# Fitting a Helical Minibinder to a Rhodanese-like Protein

Our starting design was a 79-residue, three-helix minibinder that lay against a rhodanese-like domain-containing protein from Bacillales, mainly through its second and third helices. Nothing here was measured: all structures and binding effects were computed.

The target: MATLYILFTMALMWTIYQVWPVRYLSCLKMNLRDSINKLPPSIKFLDVRDVTEFDRTHIPDSINISLGRLPFLWHKELSPGDEVMILADSCFKSRKAARILQRKGFRKLYTVHGPVLDHL

The starting binder: SEIIRRIIREALIEAIRGKLRIIRRARRRRFRSREERLDFLMEEVLAVKRRVRRRIRRLRRYSLLYFFLVNFIDDFLDV

Co-folded model of the target and the binder:
């Protein structure tokens, strides 16, 4: 009985943590197809989809690092001072990528509303 | 319910044992660079994640539980 209660409590706390807003992540209401030129030229586009989906179609010059590899490979393409636009196939994955980068010291993180395919 | 508890317990034990094994192997090996160390850690962590996800595959029908376990294990194993 107590074991099931502990598991439910852990599930609830972890679920709240997973949906909690990321402090340094800003969600921009824009369509990247129409508004990419309004972004700073130094912004880095990070696509956290699998390489298969990235190879099929992606924003030109974007960086692909899958979400599972991001904690280990971010340093090859990104620096904590960079402004990063996060592209994902869901809001949850965008927030997860943002949490990963925030833990590594990133403070200028952005995403757009909706899955990245809606912007291609 | 007893089956679900057993699956969860075995998955958590595997995650803990896997992480301890990775820490031990990382301490025993000298790395030539930070990049080499991160590549080693990535491969080892992903291997443990695959084993744990295989153990909890039956829980996919319980979407909230599966979602929580997958993300908890990911956060536990990531650097």
């Amino acid at each position: 009985m107590a074991t099931l209660y502990i598991l439910f409590t852990m599930a609830l706390m972890w679920t709240i943590y997973q949906v909690w807003p990321v402090r340094y992540l800003s969600c921009l209401k824009m369509n990247l197809r129409d508004s990419i030129n309004k972004l700073p030229p130094s912004i880095k586009f990070l696509d956290v989809r699998d390489v298969t989906e990235f190879d099929r179609t992606h924003i030109p010059d974007s960086i692909n690092i899958s979400l599972g590899r991001l904690p280990f490979l971010w340093h090859k393409e990104l620096s904590p001072g960079d402004e990063v636009m996060i592209l994902a196939d869901s809001c949850f994955k965008s927030r997860k990528a943002a949490r990963i980068l925030q833990r590594k010291g990133f403070r200028k993180l952005y995403t757009v509303h909706g899955p990245v395919l809606d912007h291609l | 319910s007893e089956i679900i508890r057993r699956i969860i317990r075995e998955a958590l034990i595997e995650a803990i044992r896997g992480k301890l094994r990775i820490i031990r192997r990382a301490r025993r090996r000298r790395f030539r660079s930070r990049e080499e160390r991160l590549d080693f850690l990535m491969e080892e962590v992903l291997a443990v994640k695959r084993r744990v996800r295989r153990r909890i595959r039956r829980l996919r029908r319980y979407s909230l539980l599966y979602f929580f376990l997958v993300n908890f294990i990911d956060d536990f194993l990531d650097v």

Helix 2 ran along the target's Arg69, Phe72, Leu73, His75 and Lys76. Helix 3 set aromatic rings against the target's Met10, Ala11, Trp14 and Phe92, with polar links to its Gln18 and Lys96. A script chose the mutations, all in the binder, and each variant was built on the best design so far, our baseline.

## 1. Positions 1, 5, 46 and 74

We began with Ser1 to Thr, Arg5 to Ala, Leu46 to Ile and Asp74 to Gln, which underperformed the baseline in predicted binding. Ala5 lost touch with the target's Thr3, and Ile46 only grazed its Arg69. Neutral Gln74 gave up a salt bridge to the target's Lys96, although the binder's Asp75 gained one. Any of these losses could have mattered.

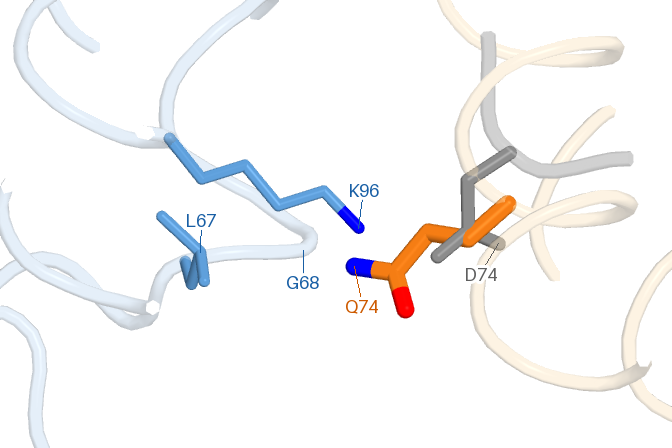
Asp74 to Gln, with the old side chain gray, the new one orange, and the target's Leu67, Gly68 and Lys96 blue. Each close-up shows one of several predicted models, with close polar atoms joined by dashes; a bond that most other predictions lack is treated as absent in the text.

## 2. Positions 5, 39, 49 and 78

For Arg5 to Leu, Asp39 to Glu, Lys49 to Arg and Asp78 to Ile, the computed verdict was improved binding. Glu39, one carbon longer than aspartate, turned a glancing contact with the target's Lys76 into a salt bridge. Ile78 offered the target's Pro71 a nonpolar partner in place of a charge, and the binder's Asp75 again paired with Lys96. Leu5 and Arg49 made little contact. All four mutations entered the baseline.

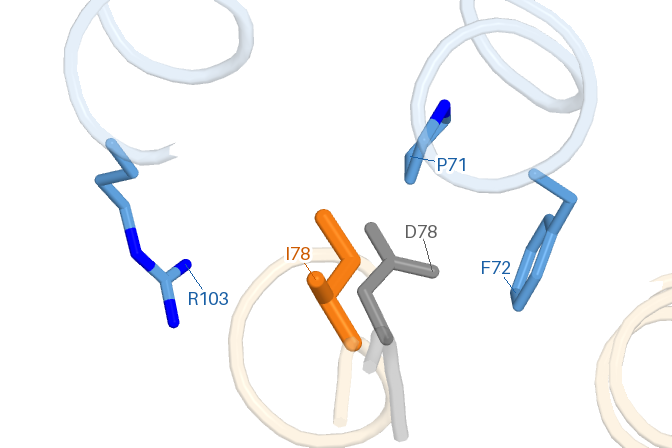
Asp78 to Ile, near the target's Pro71, Phe72 and Arg103.

## 3. Positions 38, 42 and 56

Within the binder, Leu38 to Glu, Met42 to Leu and Ile56 to Leu sharply decreased predicted affinity. The contacts did not explain why. Position 38 still skimmed the target's Phe72 and His75, position 42 kept all its partners, and position 56 stayed off the interface.

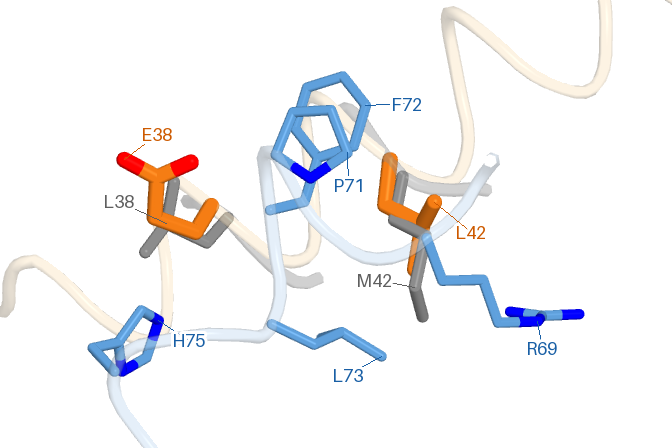
Met42 to Leu and Leu38 to Glu, with the target's Arg69, Pro71, Phe72, Leu73 and His75.

## 4. Positions 34, 38 and 79

Against the target, the variant with Arg34 to Phe, Leu38 to Glu and Val79 to Ala was predicted to perform better than the baseline. Arg34 had lacked a steady partner, but Phe34 rested against the target's His75, as did Glu38. An aromatic ring and an acid can both suit histidine. Ala79 made no lasting contact, while neighboring Ile78 now also reached the target's Phe72 and Ile100. This became the baseline.

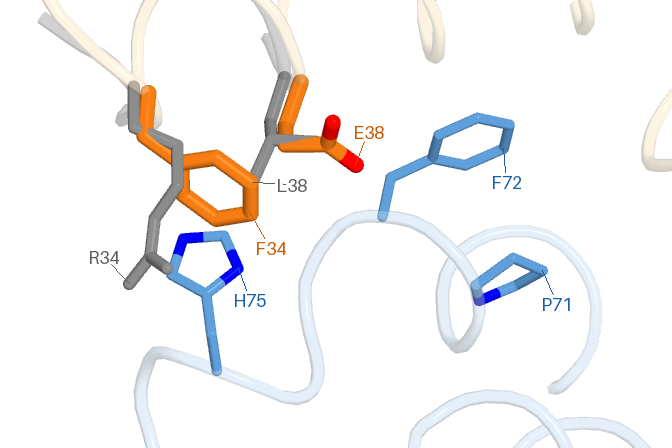
Leu38 to Glu and Arg34 to Phe, beside the target's Pro71, Phe72 and His75.

## 5. Positions 34, 71, 75 and 78

Following Phe34 to Ile, Asn71 to Phe, Asp75 to Asn and Ile78 to Leu, predicted binding was greatly reduced. No reliable pose emerged, so we could reason only from the old contacts. Asp75 had hydrogen-bonded to the target's Trp14 and Gln18 and paired with its Lys96. Asparagine cannot supply that charge, though the other three mutations also altered contact residues.

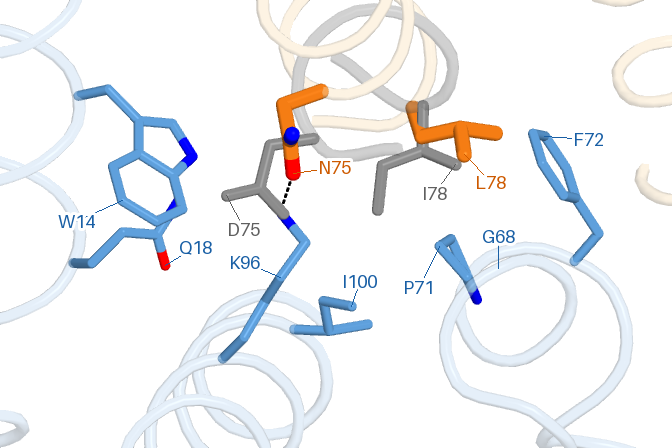
Asp75 to Asn and Ile78 to Leu, among target residues including Trp14, Gln18, Pro71 and Lys96.

## 6. Positions 23 and 42

Next came Ile23 to Arg with Met42 to Leu, which roughly matched the baseline in predicted binding. Position 23 stayed clear of the target, and leucine covered the target's Arg69, Phe72 and Leu73 as methionine had. Either nonpolar side chain seemed to fit, and the baseline stood.

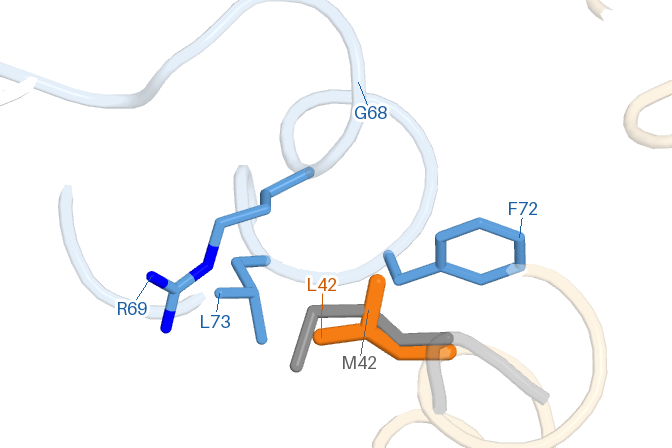
Met42 to Leu, with the target's Gly68, Arg69, Phe72 and Leu73.

## 7. Positions 34, 71 and 72

The computed verdict on Phe34 to Tyr, Asn71 to Arg and Phe72 to Ile was much worse binding. The binder could not be placed with confidence. Its Asn71 had nestled against the target's Trp14 and Phe92, and its Phe72 against Met10 and Trp14. A long arginine may have crowded that surface, or isoleucine may have covered too little of it.

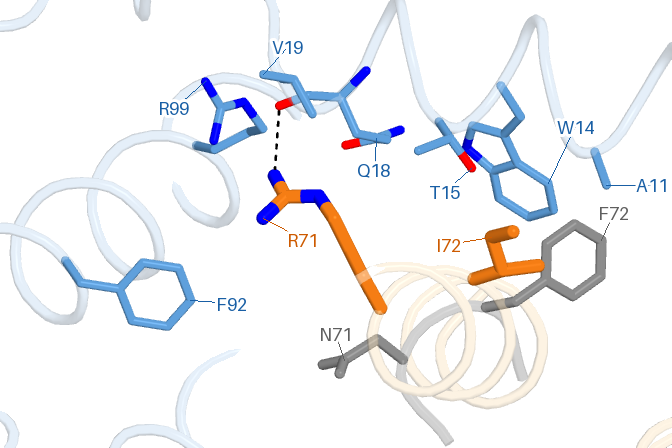
Asn71 to Arg and Phe72 to Ile, near target residues including Trp14, Gln18 and Phe92.

## 8. Positions 42 and 46

Together, Met42 to Leu and Leu46 to Ser increased the binder's predicted affinity. Leu42 kept methionine's partners, while Ser46 gave up faint contacts with the target's Gly68 and Arg69. The binder's Arg49 now lay against Gly68 and hydrogen-bonded to its backbone, and Glu38 met the target's Phe72. Perhaps the small serine made room for the arginine one turn away. Both mutations were carried forward.

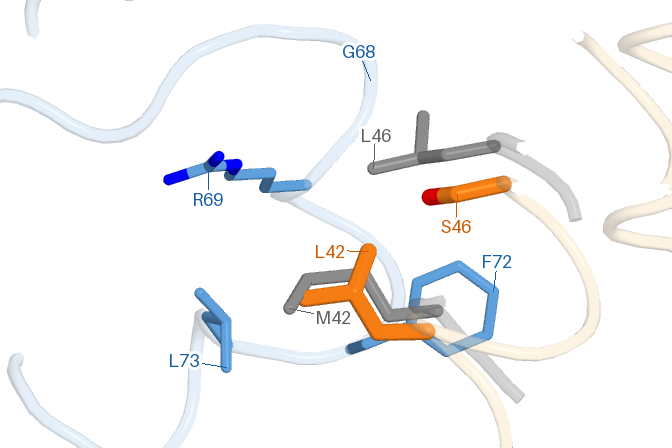
Met42 to Leu and Leu46 to Ser, facing the target's Gly68, Arg69, Phe72 and Leu73.

## 9. Positions 34, 39, 49 and 78

The variant with Phe34 to Glu, Glu39 to Asp, Arg49 to Met and Ile78 to Asn performed far worse than the baseline in predicted binding. Its pose was uncertain, but the chemistry suggested causes. Two nonpolar contact residues became polar, the acid facing the target's Lys76 grew shorter, and methionine could not donate arginine's hydrogen bond.

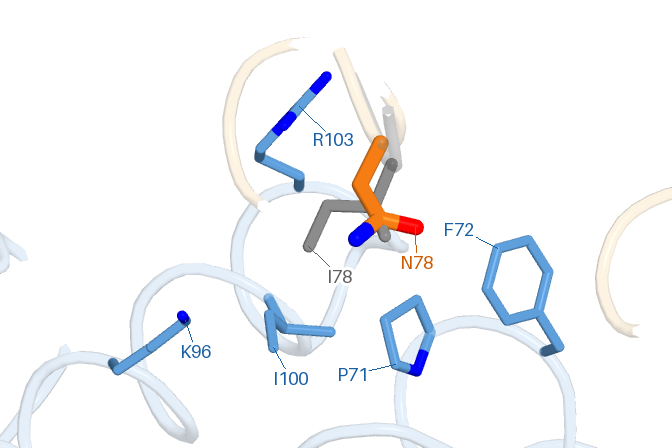
Ile78 to Asn, near the target's Pro71, Phe72, Lys96, Ile100 and Arg103.

## 10. Positions 41, 68 and 71

After Leu41 to Ile, Phe68 to Ile and Asn71 to Ile, computed binding fell steeply. There was no trustworthy pose. Leu41 had touched the target's Phe72, and the other two had flanked its Trp14. Isoleucine branches close to the backbone and may have fitted these places poorly, despite being hydrophobic.

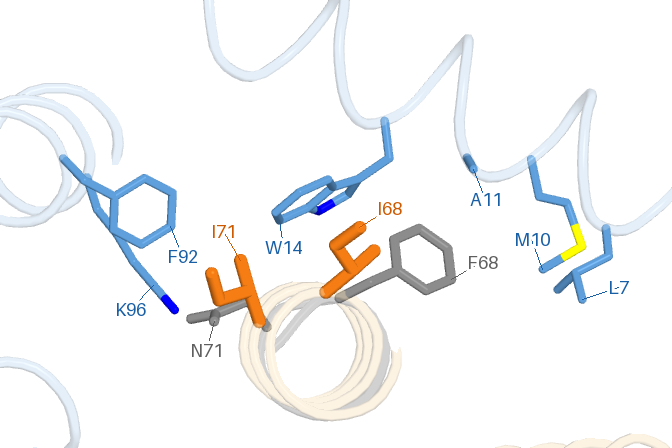
Phe68 to Ile and Asn71 to Ile, laid onto the earlier design's pose near the target's Ala11, Trp14 and Phe92.

## 11. Positions 42 and 74

A binder carrying Leu42 to Met and Asp74 to Thr fell far short of the baseline in predicted binding. Met42 kept the same partners, but Thr74 lost the salt bridge to the target's Lys96. The binder's Arg49 also let go of the target's Gly68, while Asn71 gained a hydrogen bond to Lys96. Since methionine had served earlier, the missing acid seemed the likelier cause.

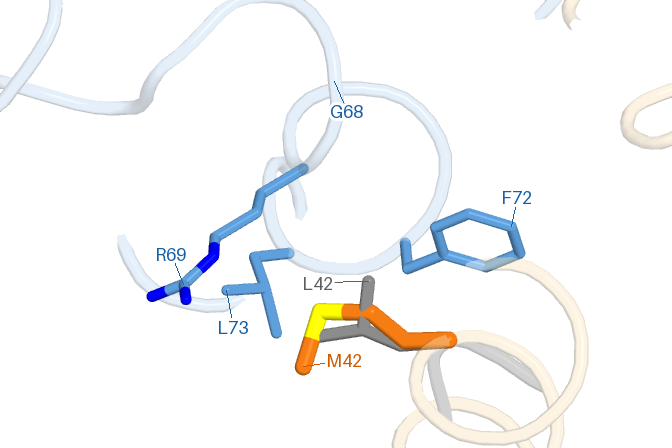
Leu42 to Met, with the target's Gly68, Arg69, Phe72 and Leu73.

## 12. Positions 3, 56 and 61

For Ile3 to Glu, Ile56 to Leu and Arg61 to Ala, the verdict was stronger predicted binding. None of these positions held a steady target contact before or after, so the interface offered no explanation. We adopted all three. The baseline now held every mutation from variant 3, a reminder that effects can depend on the surrounding sequence.

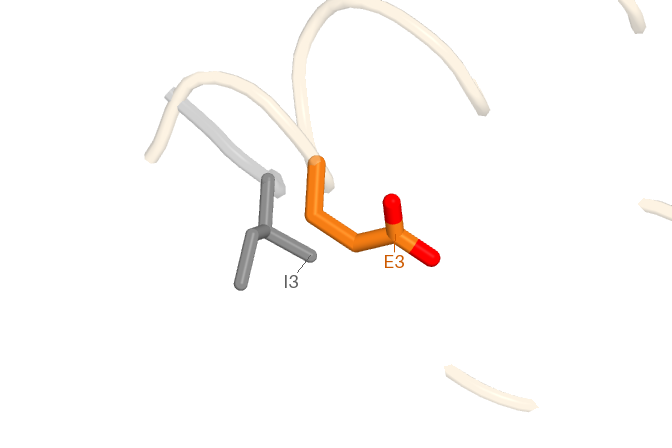
Ile3 to Glu, with no target residue close enough to be drawn.

## 13. Positions 38, 39, 49 and 75

The combination of Glu38 to Leu, Glu39 to Asp, Arg49 to Tyr and Asp75 to Asn greatly decreased predicted affinity. The pose was unresolved. These residues had engaged the target's His75, Lys76, Gly68 and Lys96, respectively, so disrupted polar pairing was a plausible cause.

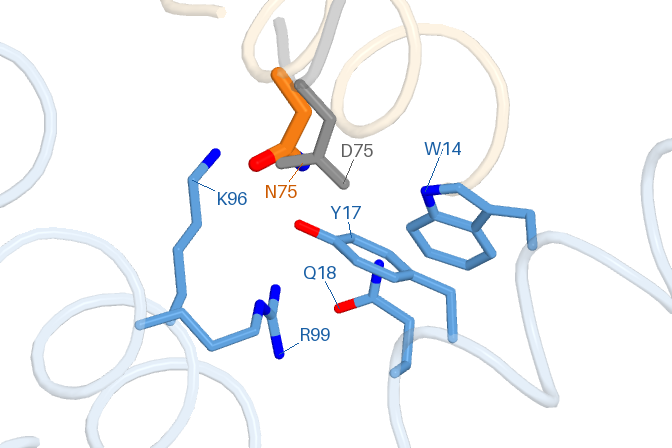
Asp75 to Asn, laid onto the earlier design's pose near the target's Trp14, Gln18 and Lys96.

## 14. Positions 41, 45 and 71

With Leu41 to Ile, Val45 to Thr and Asn71 to Ser, the binder was predicted to bind much worse than the baseline. Again, no dependable pose appeared. Leu41 and Val45 had both leaned on the target's Phe72, where threonine's hydroxyl might be unwelcome. Serine may have been too short to reach the target's Trp14 and Phe92.

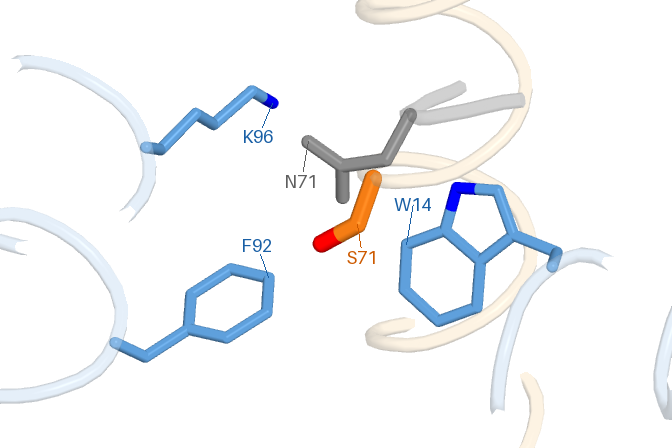
Asn71 to Ser, beside the target's Trp14, Phe92 and Lys96.

## 15. Positions 34, 68 and 72

Following Phe34 to Tyr, Phe68 to Asn and Phe72 to Met, modelled binding was much weaker. Tyr34 still met the target's His75, and Met72 still met its Met10 and Trp14. Asn68, however, lost phenylalanine's contacts with the target's Met10, Ala11 and Trp14, making that missing ring the leading suspect.

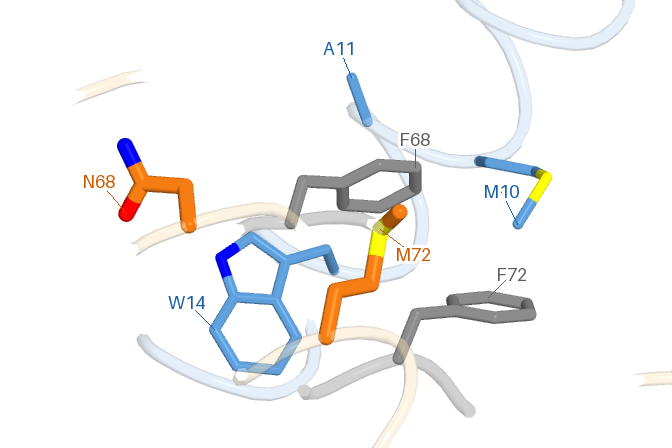
Phe72 to Met and Phe68 to Asn, opposite the target's Met10, Ala11 and Trp14.

## 16. Positions 34, 42 and 68

The binder bearing Phe34 to Asp, Leu42 to Phe and Phe68 to Ala badly underperformed the baseline in predicted binding. It found no convincing pose. Rings that had faced the target's His75 and Trp14 were gone, and a bulky new one may have overfilled the space beside its Phe72.

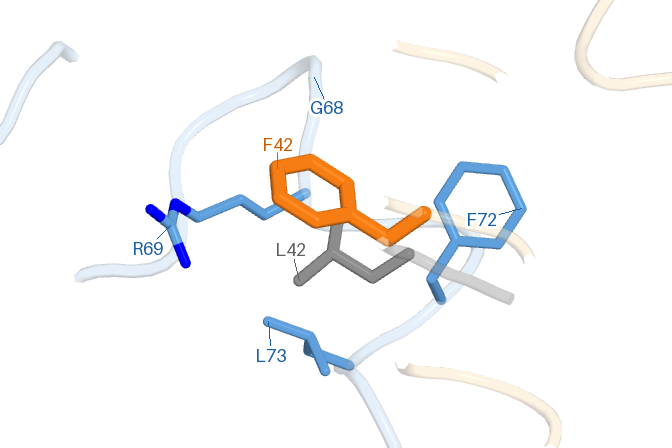
Leu42 to Phe, near the target's Gly68, Arg69, Phe72 and Leu73.

## What this target wants

The best design was variant 12, with a confidently modelled interface and far better predicted binding than the start.

Its sequence: SEEILRIIREALIEAIRGKLRIIRRARRRRFRSFEEREEFLLEEVSAVRRRVRRRLRRLRAYSLLYFFLVNFIDDFLIA

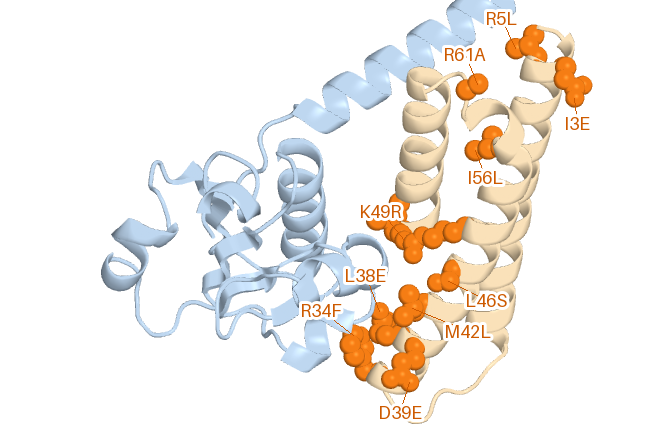
The whole final complex, with the target pale blue, the binder pale orange, and side chains that differ from the start as orange spheres.

Mutations always came in groups, so preferences at single positions remained inferences. On helix 2, the predictions favored nonpolar Leu41, Val45 and Leu42 (or methionine) around the target's Phe72, with Phe34 and Glu38 at its His75. They also favored Glu39 reaching the target's Lys76, and Arg49, beside a small Ser46, bonding to the backbone of its Gly68.

On helix 3, they favored the binder's Phe68 and Phe72 on the target's Met10 and Trp14, and compact Asn71 against its Trp14 and Phe92. Acids at 74 and 75 suited the target's Lys96, and hydrophobic Ile78 suited its Pro71, Phe72 and Ile100. The predictions argued against neutralizing either acid, shortening Glu39, replacing Asn71, or giving up the rings at 34, 68 and 72.